Client: My target is an HTH cro/C1-type domain-containing protein from Actinomycetota: MPKAIIRKPSESTMKRDVKNMRAVLAERLYDLRSANEFSQAFLAELAGVDRKTINRIENGHFSPALDTIVRLSVALGIAPSDLLKK

My starting antibody Fv is: VH: EVKLQQSGAELVKPGASVKLSCTASGFTITSHSIHWVKQRPGQGLEWIGRIYQKIGFLKYDPKFQGKATITVDMYSNIAYLRLTSLTSEDTAVYYCGRRDKDEGIDLWGAGTTVTVSS VL: DIELTQSPSSVPVTLGESVSISCRSSTSLNPSNDIAMLYWFLQRPGQSPQLLIYYASNRFSGVSDRFSGSGSGTDFTLRISRVEAGDFGVYYCLQSGSEPSTFGSGTKLEIK

Modelled complex:
């Protein structure tokens, strides 16, 4: 009996899952920032990131570097995983 | 039309409790920060606390811990302020306000007057 | 808690004059940037507060350009040019950069 074969995911599946994760991050960042009552500019300054980066993330069309996710999580007082889960 | 509708005036006895309502129209109350503010007769504004119900974020001024309880009913789109153990110091107008995400508290209710008298 | 001290507590003003209202914070509201979570409100007699200025210097939508906010750190100013009848009432500053959020003591603008 052969072992389970690791399937190569289709490019369309990869693109869809990336898009879905961007949407999760966008919603989580917006909600966590809004609950803290931070403007995009204030959070950017607190986290040491560019304000444009926060705007791009919240529009749902940007994949930030890992360092950016960590900086935002520290500024918001949360674990980085809280930005990536529903 | 976007608005906050506050409940009517309350006349209550010392030691009682009261629950004030703030009904949102034209927006979903759970997806905004809702603030409560106190103003005693002839006095300034005093921040009580705020709630962002969608993620369960709740904060009070320590002076109001144990006095005030802020809740939201997401099904009715209403925020509540409950005040307990009422004294004459609780006689005031109580405002609710919605914070826009990038601007301050830009939408206010008309206020609810609470009068505590023996 | 951050204290906001407003001065003057009251100022009589003639229509058409300009006036400045001060809000001083017990600690810096923007220690590393130009962005302070400092807001200005007007409360007319018998009315709820209305937002005028957010982040120290940005006018809220629909607010007359006769209102301008300035300042940073611990010192903030609201300037009202060409005062009109609708400008009379009590002005409050609010900080929300550190919770609990706190209002200033208020400045009453009244007819001279």
């Amino acid at each position: 009996m052969p072992k389970a074969i690791i399937r190569k995911p289709s490019e369309s599946t990869m693109k869809r899952d990336v898009k879905n994760m961007r949407a999760v991050l966008a919603e989580r960042l917006y909600d966590l920032r809004s609950a803290n009552e931070f403007s995009q500019a204030f959070l950017a300054e607190l986290a040491g990131v560019d304000r444009k980066t926060i705007n791009r993330i919240e529009n749902g069309h940007f994949s930030p570097a890992l360092d950016t996710i960590v900086r935002l999580s520290v500024a918001l007082g949360i674990a980085p995983s809280d930005l990536l889960k529903k | 039309e976007v608005k906050l509708q506050q409940s009517g005036a309350e006349l209550v006895k010392p030691g009682a409790s009261v629950k004030l309502s703030c009904t949102a129209s034209g927006f979903t109350i759970t997806s905004h920060s809702i603030h409560w503010v106190k103003q005693r007769p002839g006095q300034g504004l005093e921040w009580i606390g705020r709630i962002y119900q969608k993620i369960g974020f709740l904060k009070y001024d320590p002076k109001f811990q144990g006095k005030a309880t802020i809740t939201v009913d997401m099904y009715s789109n209403i925020a509540y302020l409950r005040l307990t153990s009422l004294t004459s110091e609780d006689t005031a107008v109580y405002y609710c306000g919605r914070r826009d995400k990038d601007e301050g508290i830009d939408l206010w209710g008309a206020g609810t007057t609470v009068t505590v008298s023996s | 808690d951050i204290e906001l001290t407003q001065s003057p507590s009251s100022v009589p003003v003639t229509l058409g004059e300009s006036v400045s209202i001060s809000c001083r914070s017990s600690t810096s509201l923007n220690p590393s940037n130009d962005i302070a979570m400092l807001y200005w409100f007007l409360q007319r007699p018998g009315q709820s507060p209305q937002l005028l200025i957010y982040y120290a210097s940005n006018r809220f939508s629909g607010v007359s350009d006769r209102f301008s906010g300035s300042g940073s750190g611990t010192d903030f100013t609201l300037r009202i040019s060409r005062v009109e009848a609708g400008d009379f009432g009590v002005y409050y500053c609010l900080q929300s950069g550190s919770e609990p959020s706190t209002f200033g003591s208020g400045t009453k603008l009244e007819i001279k």

How does it sit?

Consultant: Every structure and outcome here is a computed prediction, with no laboratory measurement behind it. Numbering runs sequentially along each chain.

Heavy S33, H35, R50 and R99 surround E37 in a target loop. Heavy Y52, K54, I55 and F57 lie along the preceding helix, where heavy D102 also pairs with target R33. The light chain covers target F38, S39 and the next helix, around F42.

Client: Heavy I55 rests against target D31, L32 and A35. What does I55V do?

Consultant: Predicted binding is essentially unchanged, so the starting design remains our baseline, the best so far. Valine reaches only D31, suggesting that the other contacts contribute little.

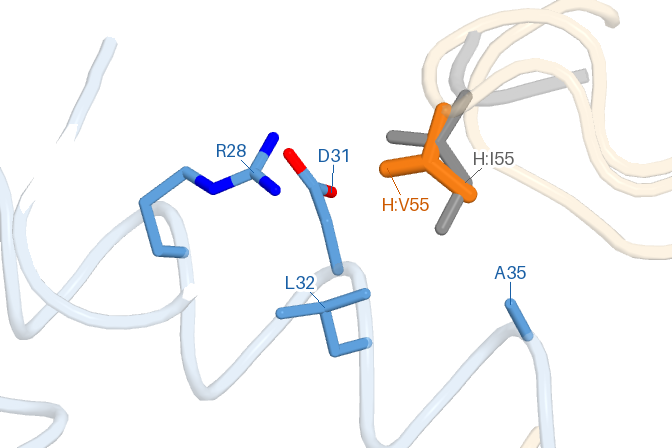
Heavy I55V, with the old side chain gray, the new one orange, and target R28, D31, L32 and A35 blue. Each close-up shows one of several predicted models, with close polar atoms joined by dashes; the description keeps to bonds found in a majority of the models.

Client: Heavy R50 forms a salt bridge with target E37 and a hydrogen bond to the A35 backbone. What about R50Y?

Consultant: That is a large predicted loss. No reliable pose emerges, but tyrosine probably cannot reproduce arginine's flexible reach and hydrogen bonding.

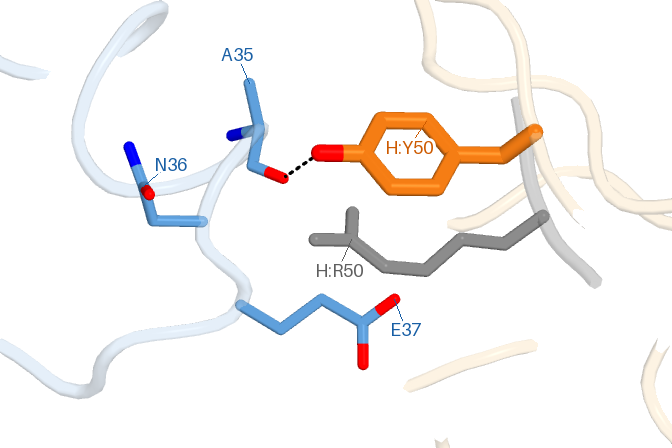
Heavy R50Y beside target A35, N36 and E37.

Client: And heavy Y52L? The tyrosine hydrogen-bonds to target D31 and lies against S34 and A35.

Consultant: Predicted binding is sharply reduced. The resulting arrangement is uncertain, though losing both the flat ring and its hydroxyl could loosen the fit against the helix.

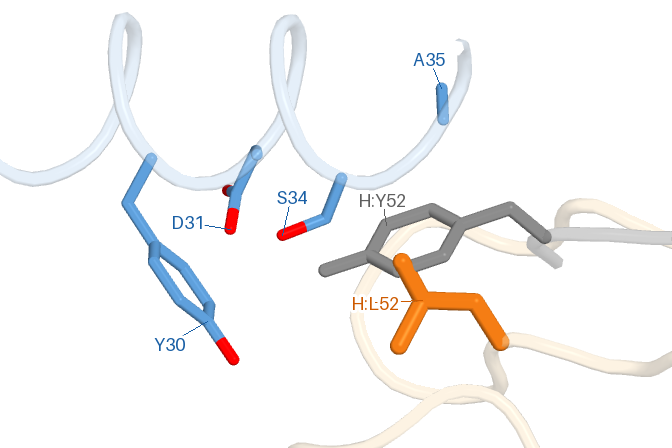
Heavy Y52L with target Y30, D31, S34 and A35.

Client: Light Y55 leans on target S39. How does Y55R fare?

Consultant: It scores below the baseline. Without a dependable pose, I can only suggest that a ring suits this spot better than a flexible, charged chain.

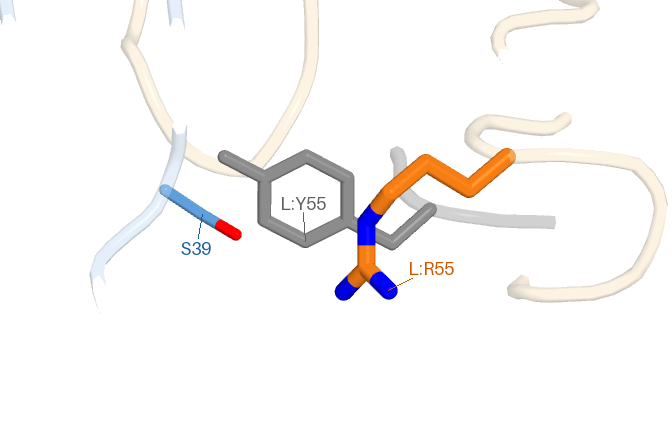
Light Y55R beside target S39.

Client: Heavy S33 hydrogen-bonds to target E37. What happens with S33A?

Consultant: The predicted effect is strongly negative. The new contacts are unclear, but alanine has no hydroxyl, so E37 presumably loses an important partner.

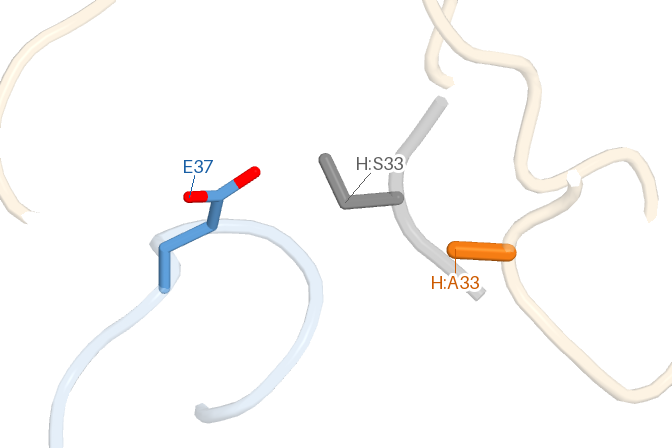
Heavy S33A beside target E37.

Client: What about heavy K54H, where lysine makes salt bridges with target E27 and D31?

Consultant: This swap is predicted to diminish binding greatly, leaving the baseline as it is. The antibody cannot be placed with confidence. Histidine, shorter and mostly neutral, is probably a poor partner for those acids.

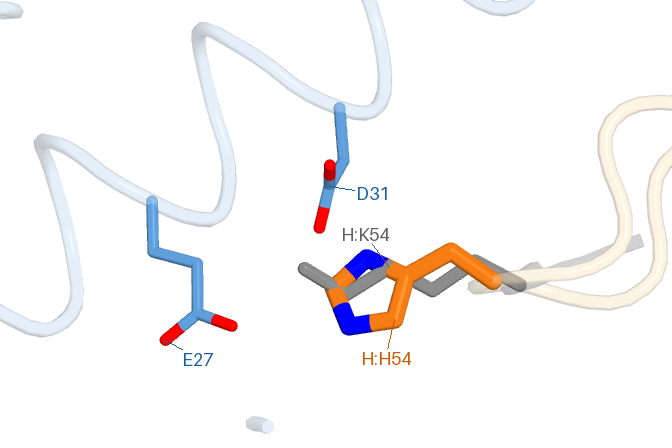
Heavy K54H with target E27 and D31.

Client: Light M37 nestles against target F38 and F42. How does M37L compare?

Consultant: Predicted binding is greatly improved, and this becomes the baseline. Leucine touches the same rings, while light N33 loses contact with target E45. The contacts alone don't explain the gain; perhaps the less flexible leucine fits more snugly.

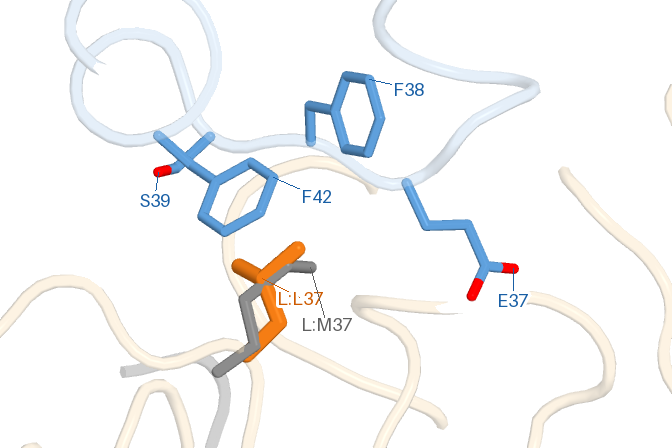
Light M37L with target E37, F38, S39 and F42.

Client: Light L29 only grazes target F42. What comes of L29S?

Consultant: A predicted gain, carried forward alongside light M37L. Serine also just brushes F42, but light P31 now settles against that ring, so the benefit may come from a shift in the antibody loop.

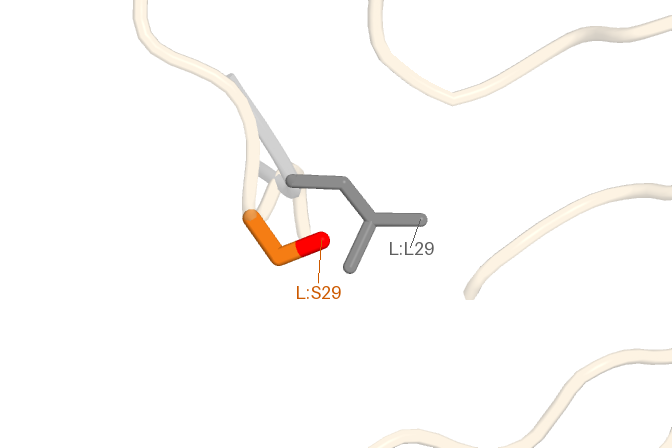
Light L29S, with no target residue near enough to draw.

Client: Light N33 now has no consistent target contact. Does N33F matter?

Consultant: It scores about level with the baseline and is not kept. Phenylalanine finds no lasting partner either, which likely explains the result.

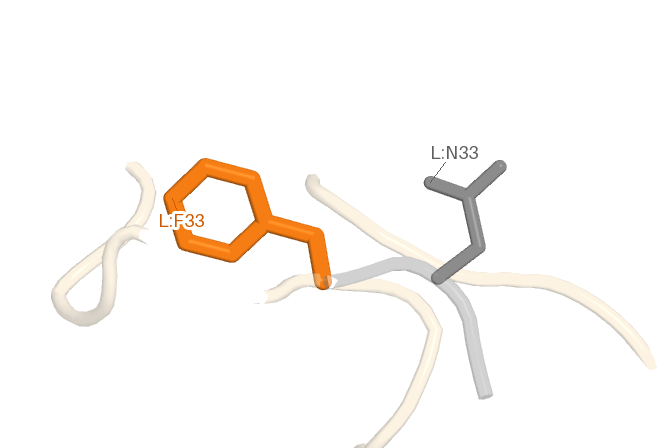
Light N33F, with no target residue close enough to show.

Client: Back to heavy S33 and its hydrogen bond with target E37. What does S33N do?

Consultant: It is predicted to boost binding and joins the baseline. Asparagine keeps the E37 bond, adds hydrogen bonds to the target backbone at S34 and A35, and presses against A35 and E37. These additions seem to outweigh the loss of heavy R50's salt bridge with E37.

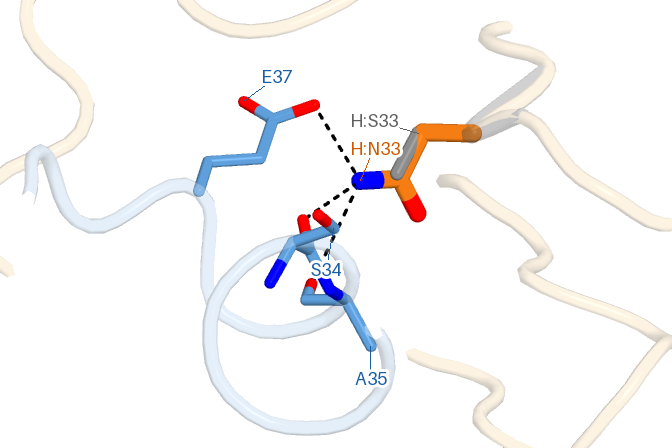
Heavy S33N with target S34, A35 and E37.

Client: Light L37 sits against target F38 and F42. How does the round with L37Y go?

Consultant: It scores far below the baseline, so leucine stays. Tyrosine keeps F42 and hydrogen-bonds to the target's S39 backbone, but gives up F38. Heavy N33 also stops packing against target A35, and light I35 against target E45. The larger, more polar ring probably disturbs the fit, even though heavy R50 and R99 regain salt bridges with target E37.

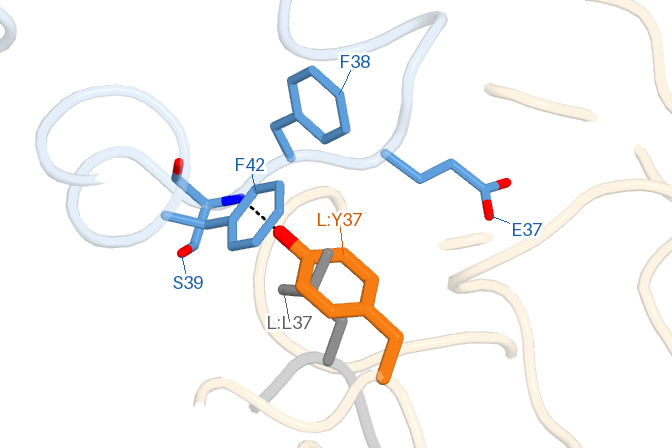
Light L37Y with target E37, F38, S39 and F42.

Client: Heavy N33 bonds to target S34, A35 and E37. What about N33Q?

Consultant: The predicted loss is large, and asparagine is retained. Glutamine holds only the S34 backbone bond, while heavy Y52 slips off target S34 and heavy I55 off target A35. Its extra carbon likely misplaces the amide, and the return of heavy R50's salt bridge does not compensate.

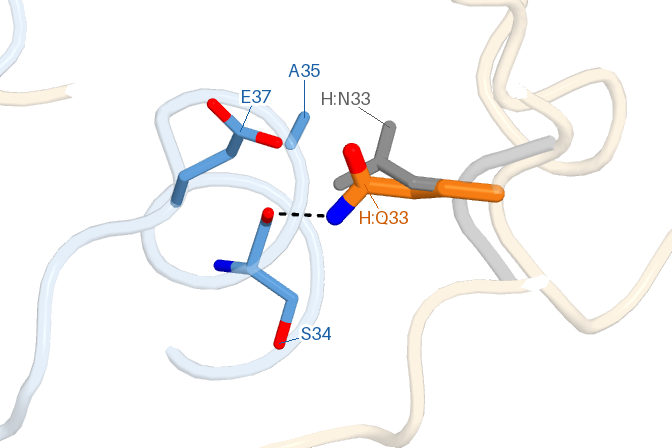
Heavy N33Q with target S34, A35 and E37.

Client: Heavy Y52 still bonds to target D31 and touches S34 and A35. How does Y52F do?

Consultant: Predicted binding is reduced, so tyrosine remains. Phenylalanine stays against D31 and A35 but loses the hydrogen bond and the S34 contact. Given leucine's steeper drop on an earlier baseline, both ring and hydroxyl appear useful.

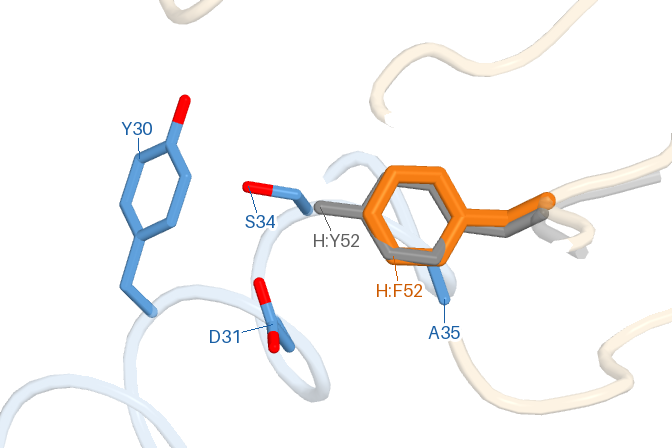
Heavy Y52F with target Y30, D31, S34 and A35.

Client: And light I35V, where isoleucine meets target A41, F42 and E45?

Consultant: The predicted effect is roughly neutral, and the baseline stands. Valine reaches the same residues, so the extra methyl group seems dispensable.

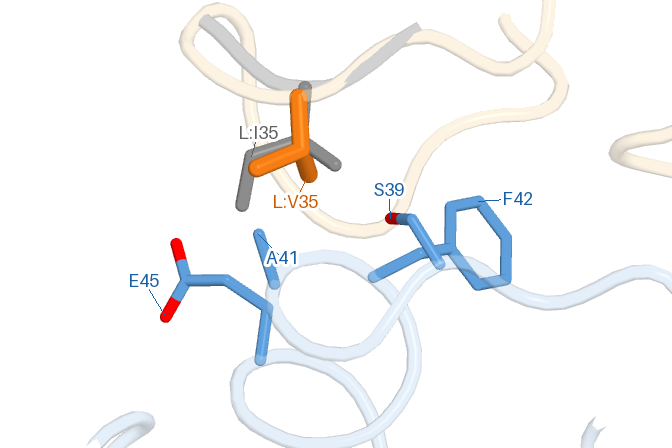
Light I35V with target S39, A41, F42 and E45.

Client: Heavy R99 now simply rests against target E37. What does R99N bring?

Consultant: The predicted effect is negative, so arginine stays. Asparagine does hydrogen-bond to E37, but that may be worth less than a long, positive side chain nearby.

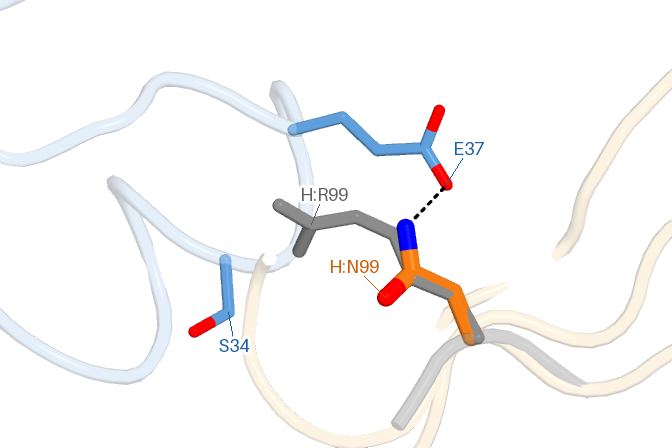
Heavy R99N with target S34 and E37.

Client: Which design comes out best overall?

Consultant: The one with light M37L + light L29S + heavy S33N. It has a confidently modelled interface, and its predicted binding is far above the start's: VH: EVKLQQSGAELVKPGASVKLSCTASGFTITSHNIHWVKQRPGQGLEWIGRIYQKIGFLKYDPKFQGKATITVDMYSNIAYLRLTSLTSEDTAVYYCGRRDKDEGIDLWGAGTTVTVSS VL: DIELTQSPSSVPVTLGESVSISCRSSTSSNPSNDIALLYWFLQRPGQSPQLLIYYASNRFSGVSDRFSGSGSGTDFTLRISRVEAGDFGVYYCLQSGSEPSTFGSGTKLEIK

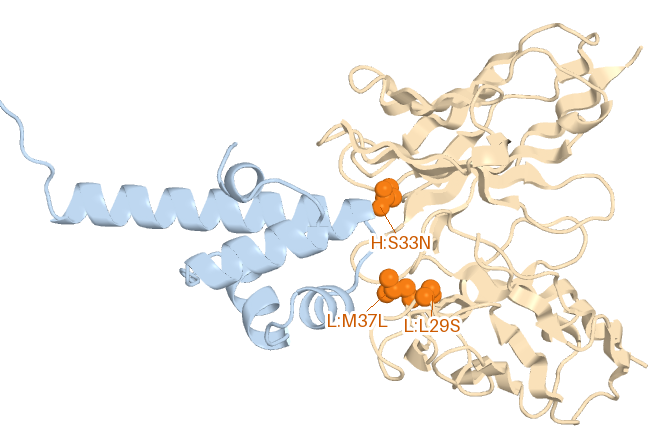
The whole final complex, with the target pale blue, the binder pale orange, and side chains that differ from the start as orange spheres.

Client: So what does this target want from a binder?

Consultant: Around target E37 and the neighboring backbone, the predictions favor well-placed hydrogen-bond donors: asparagine at heavy 33, with arginines at heavy 50 and 99. Along the helix bearing target E27 and D31, they favor tyrosine at heavy 52 and lysine at heavy 54. On the light chain, they prefer leucine at 37 against target F38 and F42, tyrosine at 55 against target S39, and serine over leucine at 29.

Valine is tolerated at heavy 55 and light 35, as is phenylalanine at light 33, without predicted benefit. The predictions argue against removing or lengthening the donor at heavy 33, putting tyrosine at light 37, or giving up the favored tyrosines and positive side chains. An added hydrogen bond or salt bridge seems to help little if the surrounding fit suffers.